# Changing a nanobody against the rat caspase-8 DED domain

The target was a death effector domain (DED) of caspase-8 from Rattus norvegicus.

Target sequence: DFHSCLYDIAERLGNEELAALKFLCLDHIPQKKQESINDVLVLFQRLQEEGMLEEDNLSFLKELLFHISRRDLLSRVLK

Starting nanobody, numbered sequentially rather than by an antibody scheme: QVQLQESGGGLVQPGGSLRLSCAASGFTFSDYNMYWVRQAPEKGLEWVSTIGDDGDETYYKDSVKGRFTVSRDNAKNTLYLQMNSLKPEDAAQYYCARLTYNTDAPFYRGQGTQVTVSS

All structures and outcomes here are predictions from a structural model, plausible but not verified by experiment.

## Variant 1

Changing Tyr35 to Ser, Leu99 to Met and Pro106 to Arg was predicted to be unfavorable for binding. In the starting template, Tyr35 lay against target His67 and hydrogen-bonded to its backbone, while Leu99 and Pro106 touched target Ile68 and Ala20, respectively. The variant could not be placed reliably. Losing an aromatic ring and bringing charge to a nonpolar patch were both possible causes.

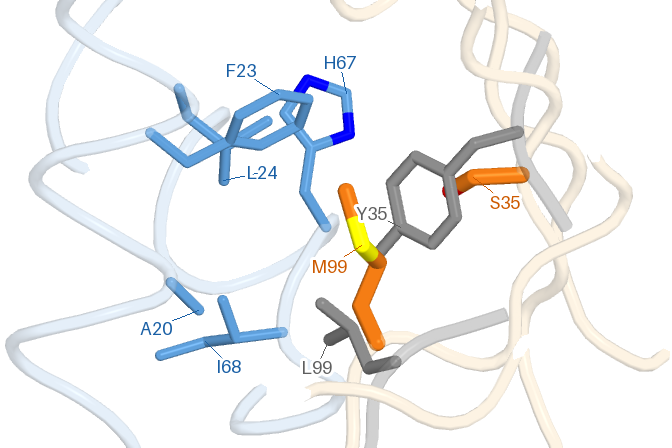
Leu99 to Met and Tyr35 to Ser, with old side chains in gray, new ones in orange, and target residues including Ala20, His67 and Ile68 in blue. Throughout, dashed lines are the polar contacts of just the one model drawn; the text follows the consensus of the predictions, so the two can differ.

## Variant 2

In this model, Asp53 to Trp appeared to leave the binder far worse at binding the target. Asp53, in CDR2, had formed a salt bridge with target Arg71, and with tryptophan no dependable pose emerged. The lost charge may have mattered, or the large ring may have been hard to accommodate.

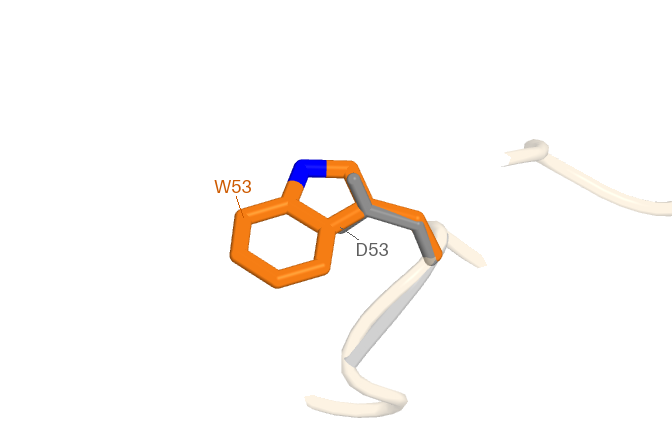
Asp53 to Trp, with the old binder laid onto the new pose and no target residue near enough to draw.

## Variant 3

When Asn102 to Asp, Thr103 to Pro and Pro106 to Leu went into CDR3, predicted affinity rose sharply, and this became the template. Leu106 kept the contact with target Ala20 and also reached Phe23, a good match for a longer hydrophobic side chain. Pro103 touched target Glu16 but lacked threonine's contact with Asn15, and Asp102 only grazed Glu16.

Elsewhere, binder Asn33 traded its packing against target Phe66 for hydrogen bonds to Ser69 and the His67 backbone, and binder Leu99 reached target Ala20. Better nonpolar coverage was a plausible explanation, though no single change could be credited.

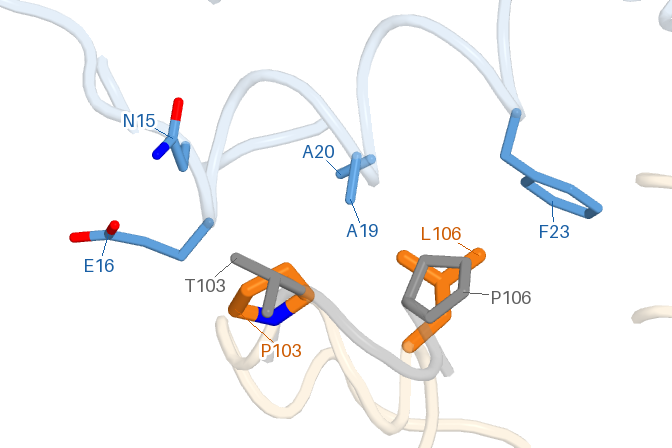
Thr103 to Pro and Pro106 to Leu, with target Asn15, Glu16, Ala19, Ala20 and Phe23.

## Variant 4

Asn33 to Lys, placed in the template, seemed strongly unfavorable to modelled binding. This CDR1 asparagine had hydrogen-bonded to target Ser69 and the backbone of Phe66 and His67. The lysine variant had no trustworthy pose, probably because a long, charged side chain could not reproduce the short amide's geometry.

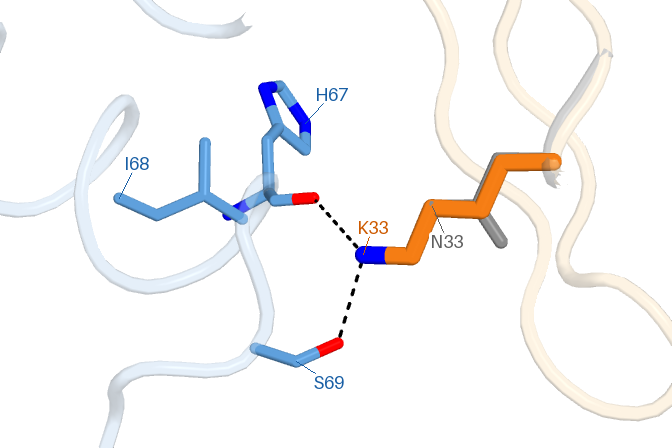
Asn33 to Lys, with target His67, Ile68 and Ser69 and the old binder overlaid on the new pose.

## Variant 5

For this binder, Asp56 to Glu, Tyr101 to Gly and Ala105 to Glu were together predicted to be binding-neutral, so the template stayed. Positions 56 and 105 had no stable target contact before or after. Tyr101 had touched target Glu16 and Ile68 and hydrogen-bonded to Ser69 and the Ile68 backbone, whereas glycine only brushed Glu16. Binder Leu99 also lost target Ile68. New contacts, from binder Asn33 to target Arg71 and binder Leu106 to target Ala19, may have compensated.

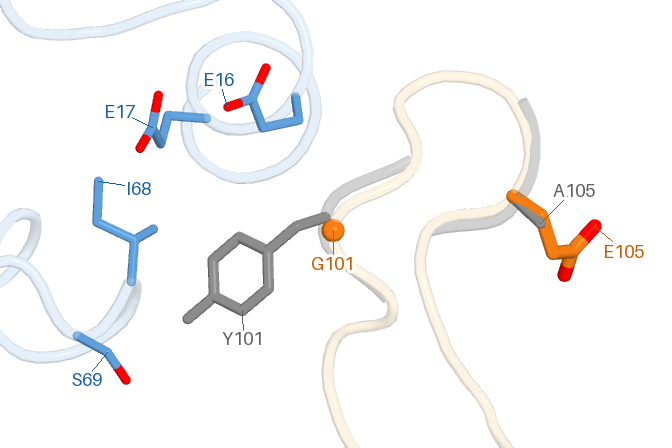
Tyr101 to Gly and Ala105 to Glu, with target Glu16, Glu17, Ile68 and Ser69.

## Variant 6

Computed for Tyr101 to Gly alone: essentially unaltered binding, and the change was not kept. The tyrosine's contacts went again. Binder Asn33 lost its hydrogen bonds to target His67 and Ser69 but settled against Phe66, and binder Leu99 lost target Ala20. Although it looked well connected, the tyrosine apparently gave little net benefit.

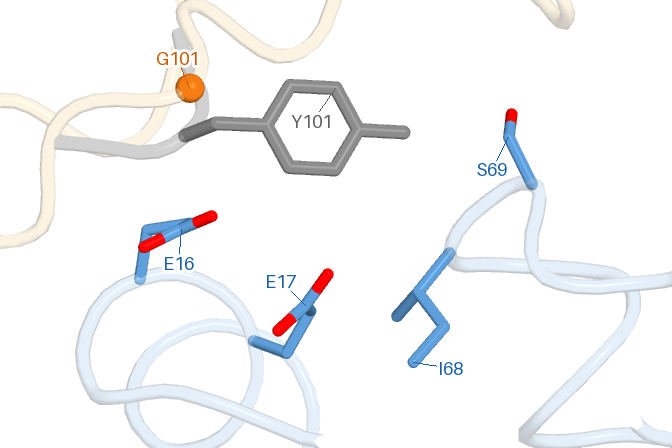
Tyr101 to Gly, with target Glu16, Glu17, Ile68 and Ser69.

## Variant 7

Combining Asn33 to Asp, Thr50 to His and Asp53 to Trp was predicted to be very unfavorable for binding. Asn33 and Thr50 had hydrogen-bonded at and around target His67, while Asp53 had no lasting contact in this template. The binder moved to a different pose, with Asp33 on target Gln31, Trp53 against target Gln31, Lys32 and Glu35, and His50 unengaged. These contacts apparently did not make up for the original ones.

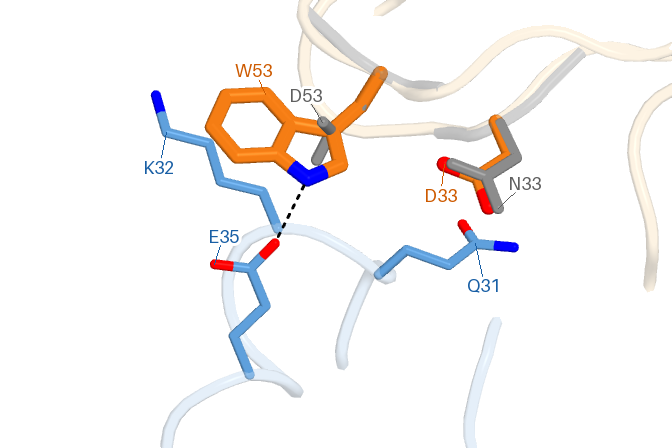
Asn33 to Asp and Asp53 to Trp, with target Gln31, Lys32 and Glu35 and the old binder overlaid on the new pose.

## Variant 8

In this model, Thr58 to Ala appeared to leave the binder better at binding the target, and it was carried forward. Neither residue at this CDR2 position made a stable target contact, and binder Asn33 lost its hydrogen bond to target Ser69. The contacts did not explain the gain.

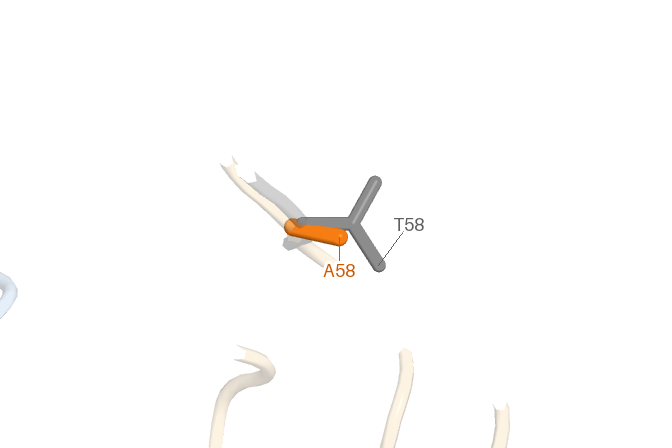
Thr58 to Ala, with no target residue near enough to draw.

## Variant 9

When Asp56 to Glu went into the binder, predicted affinity held, and the template was unchanged. The change preserved the charge at a CDR2 position that did not engage the target either way. Binder Pro103 lost a contact with target Asn15, present in the current template, at no evident cost.

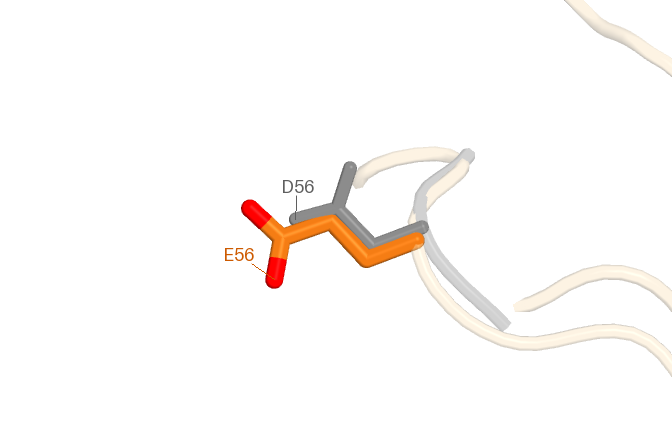
Asp56 to Glu, with no target residue close enough to show.

## Variant 10

Thr100 to Ser, Tyr101 to Gly and Ala105 to Asn, placed in the template, seemed slightly favorable to modelled binding, and all were kept. Positions 100 and 105 made no consistent target contact, and Gly101 gave up the tyrosine's hold on target Ile68 while only skimming Glu16. Binder Leu106 gained target Ala19, and binder Pro103 lost target Asn15. CDR3 may have settled a little better, but the Ala19 contact had also appeared in variant 5 without a net gain.

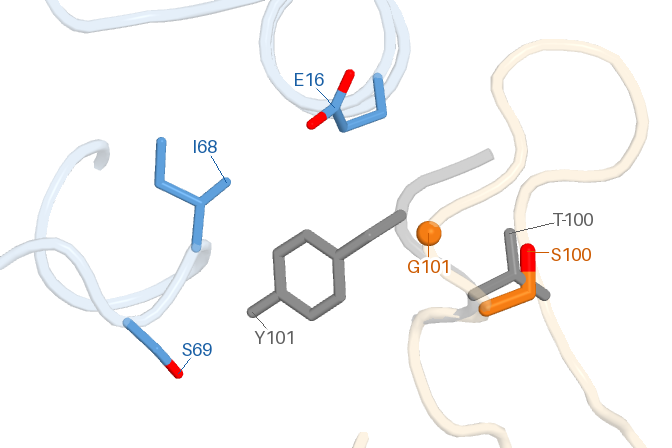
Tyr101 to Gly and Thr100 to Ser, with target Glu16, Ile68 and Ser69.

## Variant 11

For this binder, Asn33 to His, Thr50 to Met and Glu57 to Ile greatly hindered predicted binding. In the template, Asn33 hydrogen-bonded to the target backbone at Phe66 and His67, Thr50 hydrogen-bonded to target His67, and Glu57 lay on target Phe66 while pairing with Arg71. No convincing pose remained, suggesting that this patch needed closely fitted polar partners.

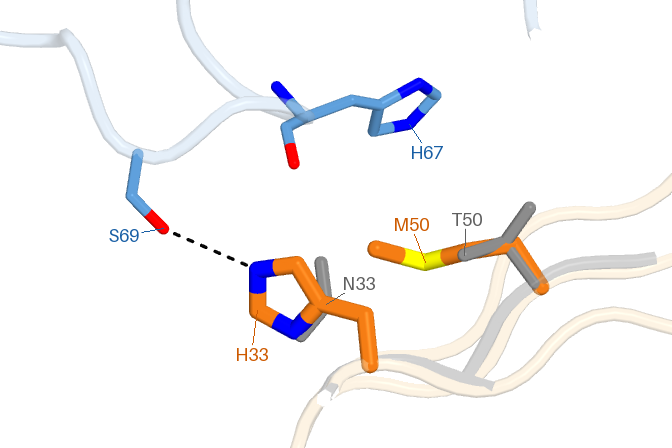
Asn33 to His and Thr50 to Met, with target His67 and Ser69 and the old binder overlaid on the new pose.

## Variant 12

Computed for Asp53 to Pro, Pro103 to Tyr and Leu106 to Arg: much weaker binding. Asp53 had no steady partner, but Pro103 had rested on target Glu16, and Leu106 had covered target Ala19, Ala20 and Phe23. The variant's placement was uncertain. Charge on that nonpolar patch was one suspect, though adding and removing prolines could also have reshaped the loops.

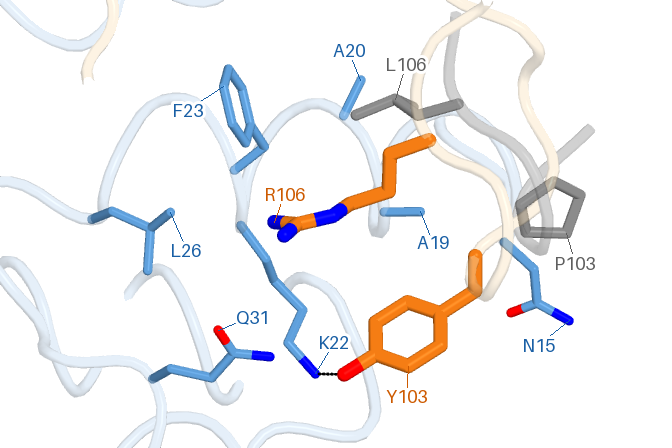
Leu106 to Arg and Pro103 to Tyr, with target residues including Asn15, Ala19, Ala20 and Phe23.

## Variant 13

Changing Ala58 to Ser, Leu99 to Glu and Ser100 to Thr was predicted to be highly unfavorable for binding. Of the original residues, only Leu99 had consistently touched the target, at Ala20 and Ile68. The model found no reliable arrangement, plausibly because a carboxylate is costly to bury against nonpolar side chains.

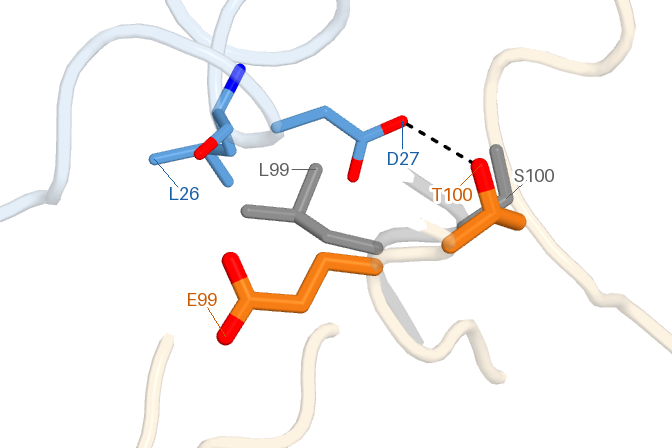
Leu99 to Glu and Ser100 to Thr, with target Leu26 and Asp27 and the old binder overlaid on the new pose.

## Variant 14

In this model, Asn33 to Asp, Ser100 to Asp and Leu106 to Arg appeared to leave the binder far worse at binding the target. No clear pose was found. Ser100 had no stable contact to lose, but Asp33 lacked the amide that could donate hydrogen bonds to the target backbone, and Arg106 replaced a hydrophobic partner of target Phe23. Any of the new charges could have contributed.

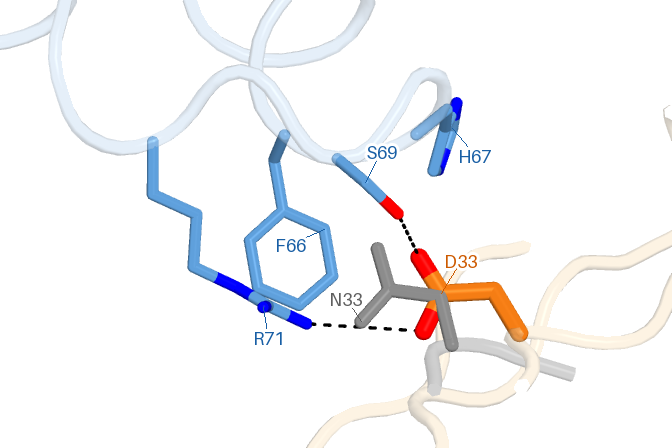
Asn33 to Asp, with target Phe66, His67, Ser69 and Arg71.

## Variant 15

When Ala58 to Ser, Ser100 to Thr and Asp104 to Glu went into the binder, predicted affinity held, and none was kept. These positions had no firm target contact before or after. Binder Asp53 regained its salt bridge with target Arg71 and binder Leu99 lost target Ile68, among other shifts. Since the changes at 58 and 100 were tolerated here, Leu99 to Glu became the likely cause of the drop in variant 13.

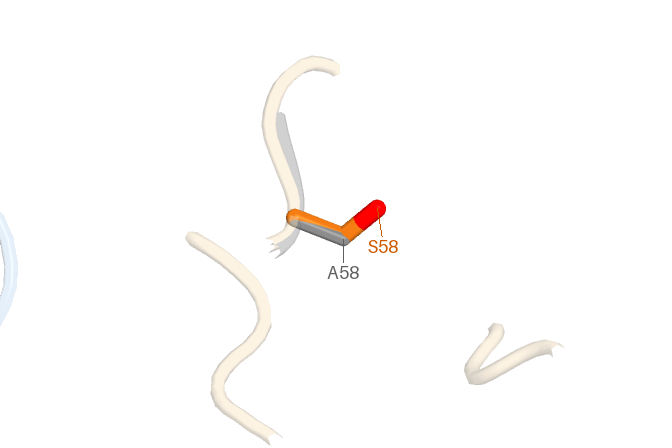
Ala58 to Ser, with no target residue near enough to draw.

## Variant 16

Tyr35 to Thr, Thr50 to Met and Gly52 to Met, placed in the template, seemed strongly unfavorable to modelled binding. Tyr35 and Thr50 had both pressed against target His67 and hydrogen-bonded to it, while Gly52 lightly touched target Phe66. The binder could no longer be positioned with confidence. Removing the ring while adding bulk nearby probably spoiled the fit around the histidine.

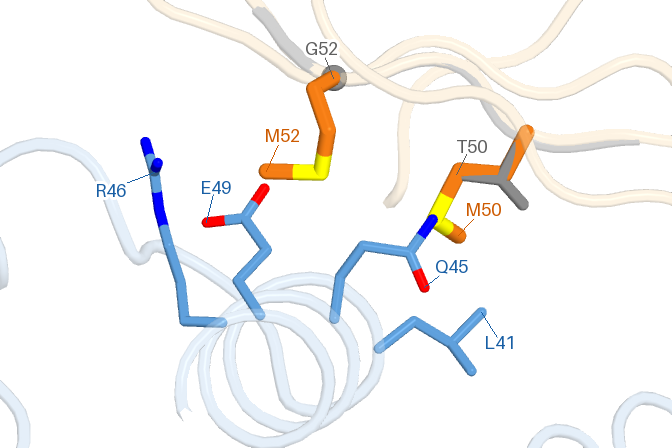
Thr50 to Met and Gly52 to Met, with target Leu41, Gln45, Arg46 and Glu49 and the old binder overlaid on the new pose.

## Variant 17

Computed for Asp104 to Glu: about the same binding, so the template stayed. This CDR3 position had no persistent target contact with either acid, and no other contacts shifted, consistent with a conservative change outside the interface.

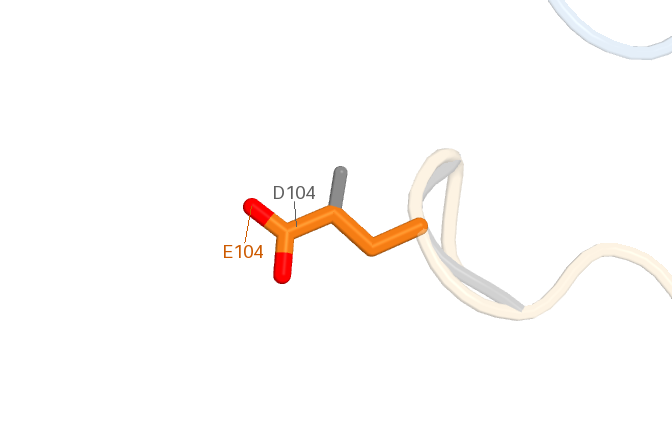
Asp104 to Glu, with no target residue close enough to show.

## Variant 18

For this binder, Thr50 to Asn, Glu57 to Trp and Tyr59 to Asn severely hindered predicted binding. Tyr59 had lain across target Glu63, Phe66 and His67, while Thr50 and Glu57 had made polar contacts with target His67 and Arg71, respectively. No credible pose survived. Losing the tyrosine ring, the salt bridge or threonine's fit could each have been responsible.

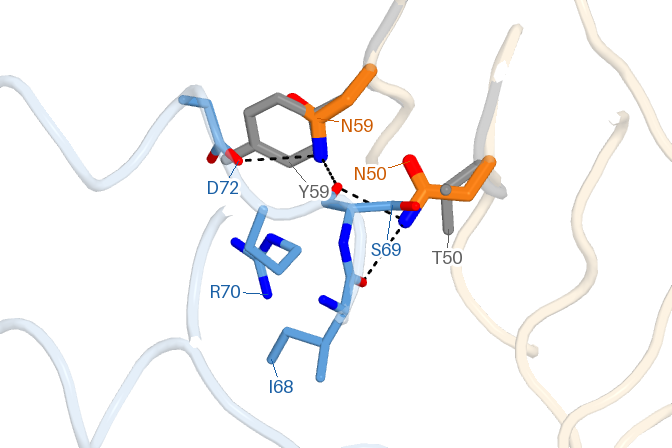
Tyr59 to Asn and Thr50 to Asn, with target Ile68, Ser69, Arg70 and Asp72 and the old binder overlaid on the new pose.

## Variant 19

Leu106 to Arg alone was predicted to be very unfavorable for binding. Arginine still reached target Ala19 and Phe23 but lost Ala20. Binder Asn33 also lost its hydrogen bond to the target His67 backbone, while binder Pro103 picked up target Asn15. The nonpolar patch probably tolerated charge poorly, which also fitted variants 1, 12 and 14, all of which carried Arg106.

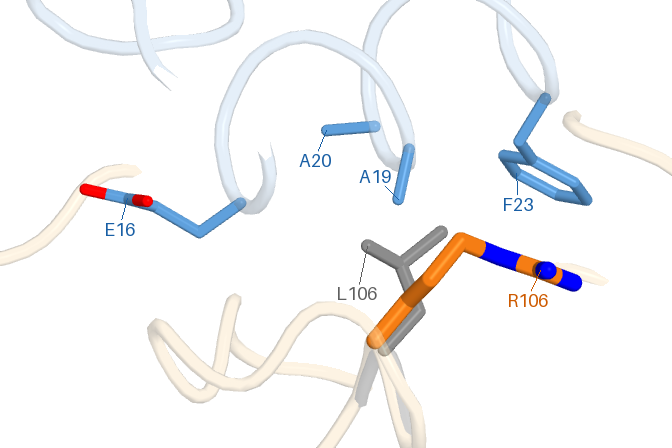
Leu106 to Arg, with target Glu16, Ala19, Ala20 and Phe23.

## The best design and what the target wants

Variant 10 was the best overall, with far better predicted binding than the start and a confidently modelled interface. It carried Thr58 to Ala, Thr100 to Ser, Tyr101 to Gly, Asn102 to Asp, Thr103 to Pro, Ala105 to Asn and Pro106 to Leu.

Final sequence: QVQLQESGGGLVQPGGSLRLSCAASGFTFSDYNMYWVRQAPEKGLEWVSTIGDDGDEAYYKDSVKGRFTVSRDNAKNTLYLQMNSLKPEDAAQYYCARLSGDPDNLFYRGQGTQVTVSS

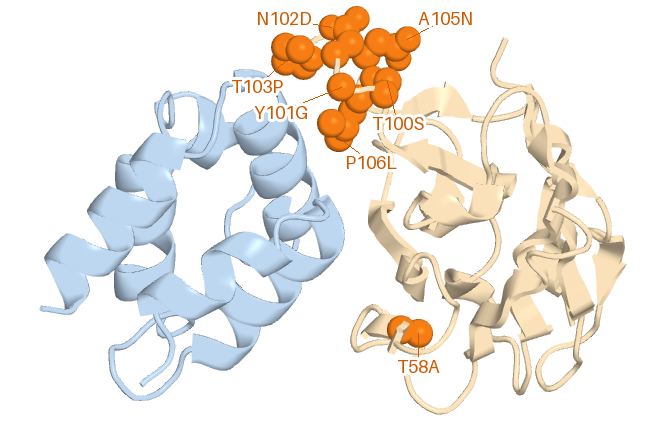
The final complex, with the target in pale blue, the binder in pale orange, and side chains that differ from the start as orange spheres.

The predictions favored hydrophobic cover over target Ala19, Ala20, Phe23, Leu24 and Ile68. Binder Leu99 and Leu106 supplied it, together with Val37, Leu45, Trp47 and Phe107, which were never varied.

Around target Phe66 and His67, they favored small hydrogen-bonding side chains at binder Asn33 and Thr50, with aromatic rings at Tyr35 and Tyr59. Binder Glu57 and Lys61 added salt bridges to target Arg71 and Asp27, respectively. Of these binder residues, only Asn33 was tested alone, and Lys61 was never changed.

Binder positions 56, 58, 100, 101, 104 and 105 offered room for variation. The predictions argued against charge at 99 or 106, lysine at 33, tryptophan at 53, and rebuilding several of the side chains around target His67 at once.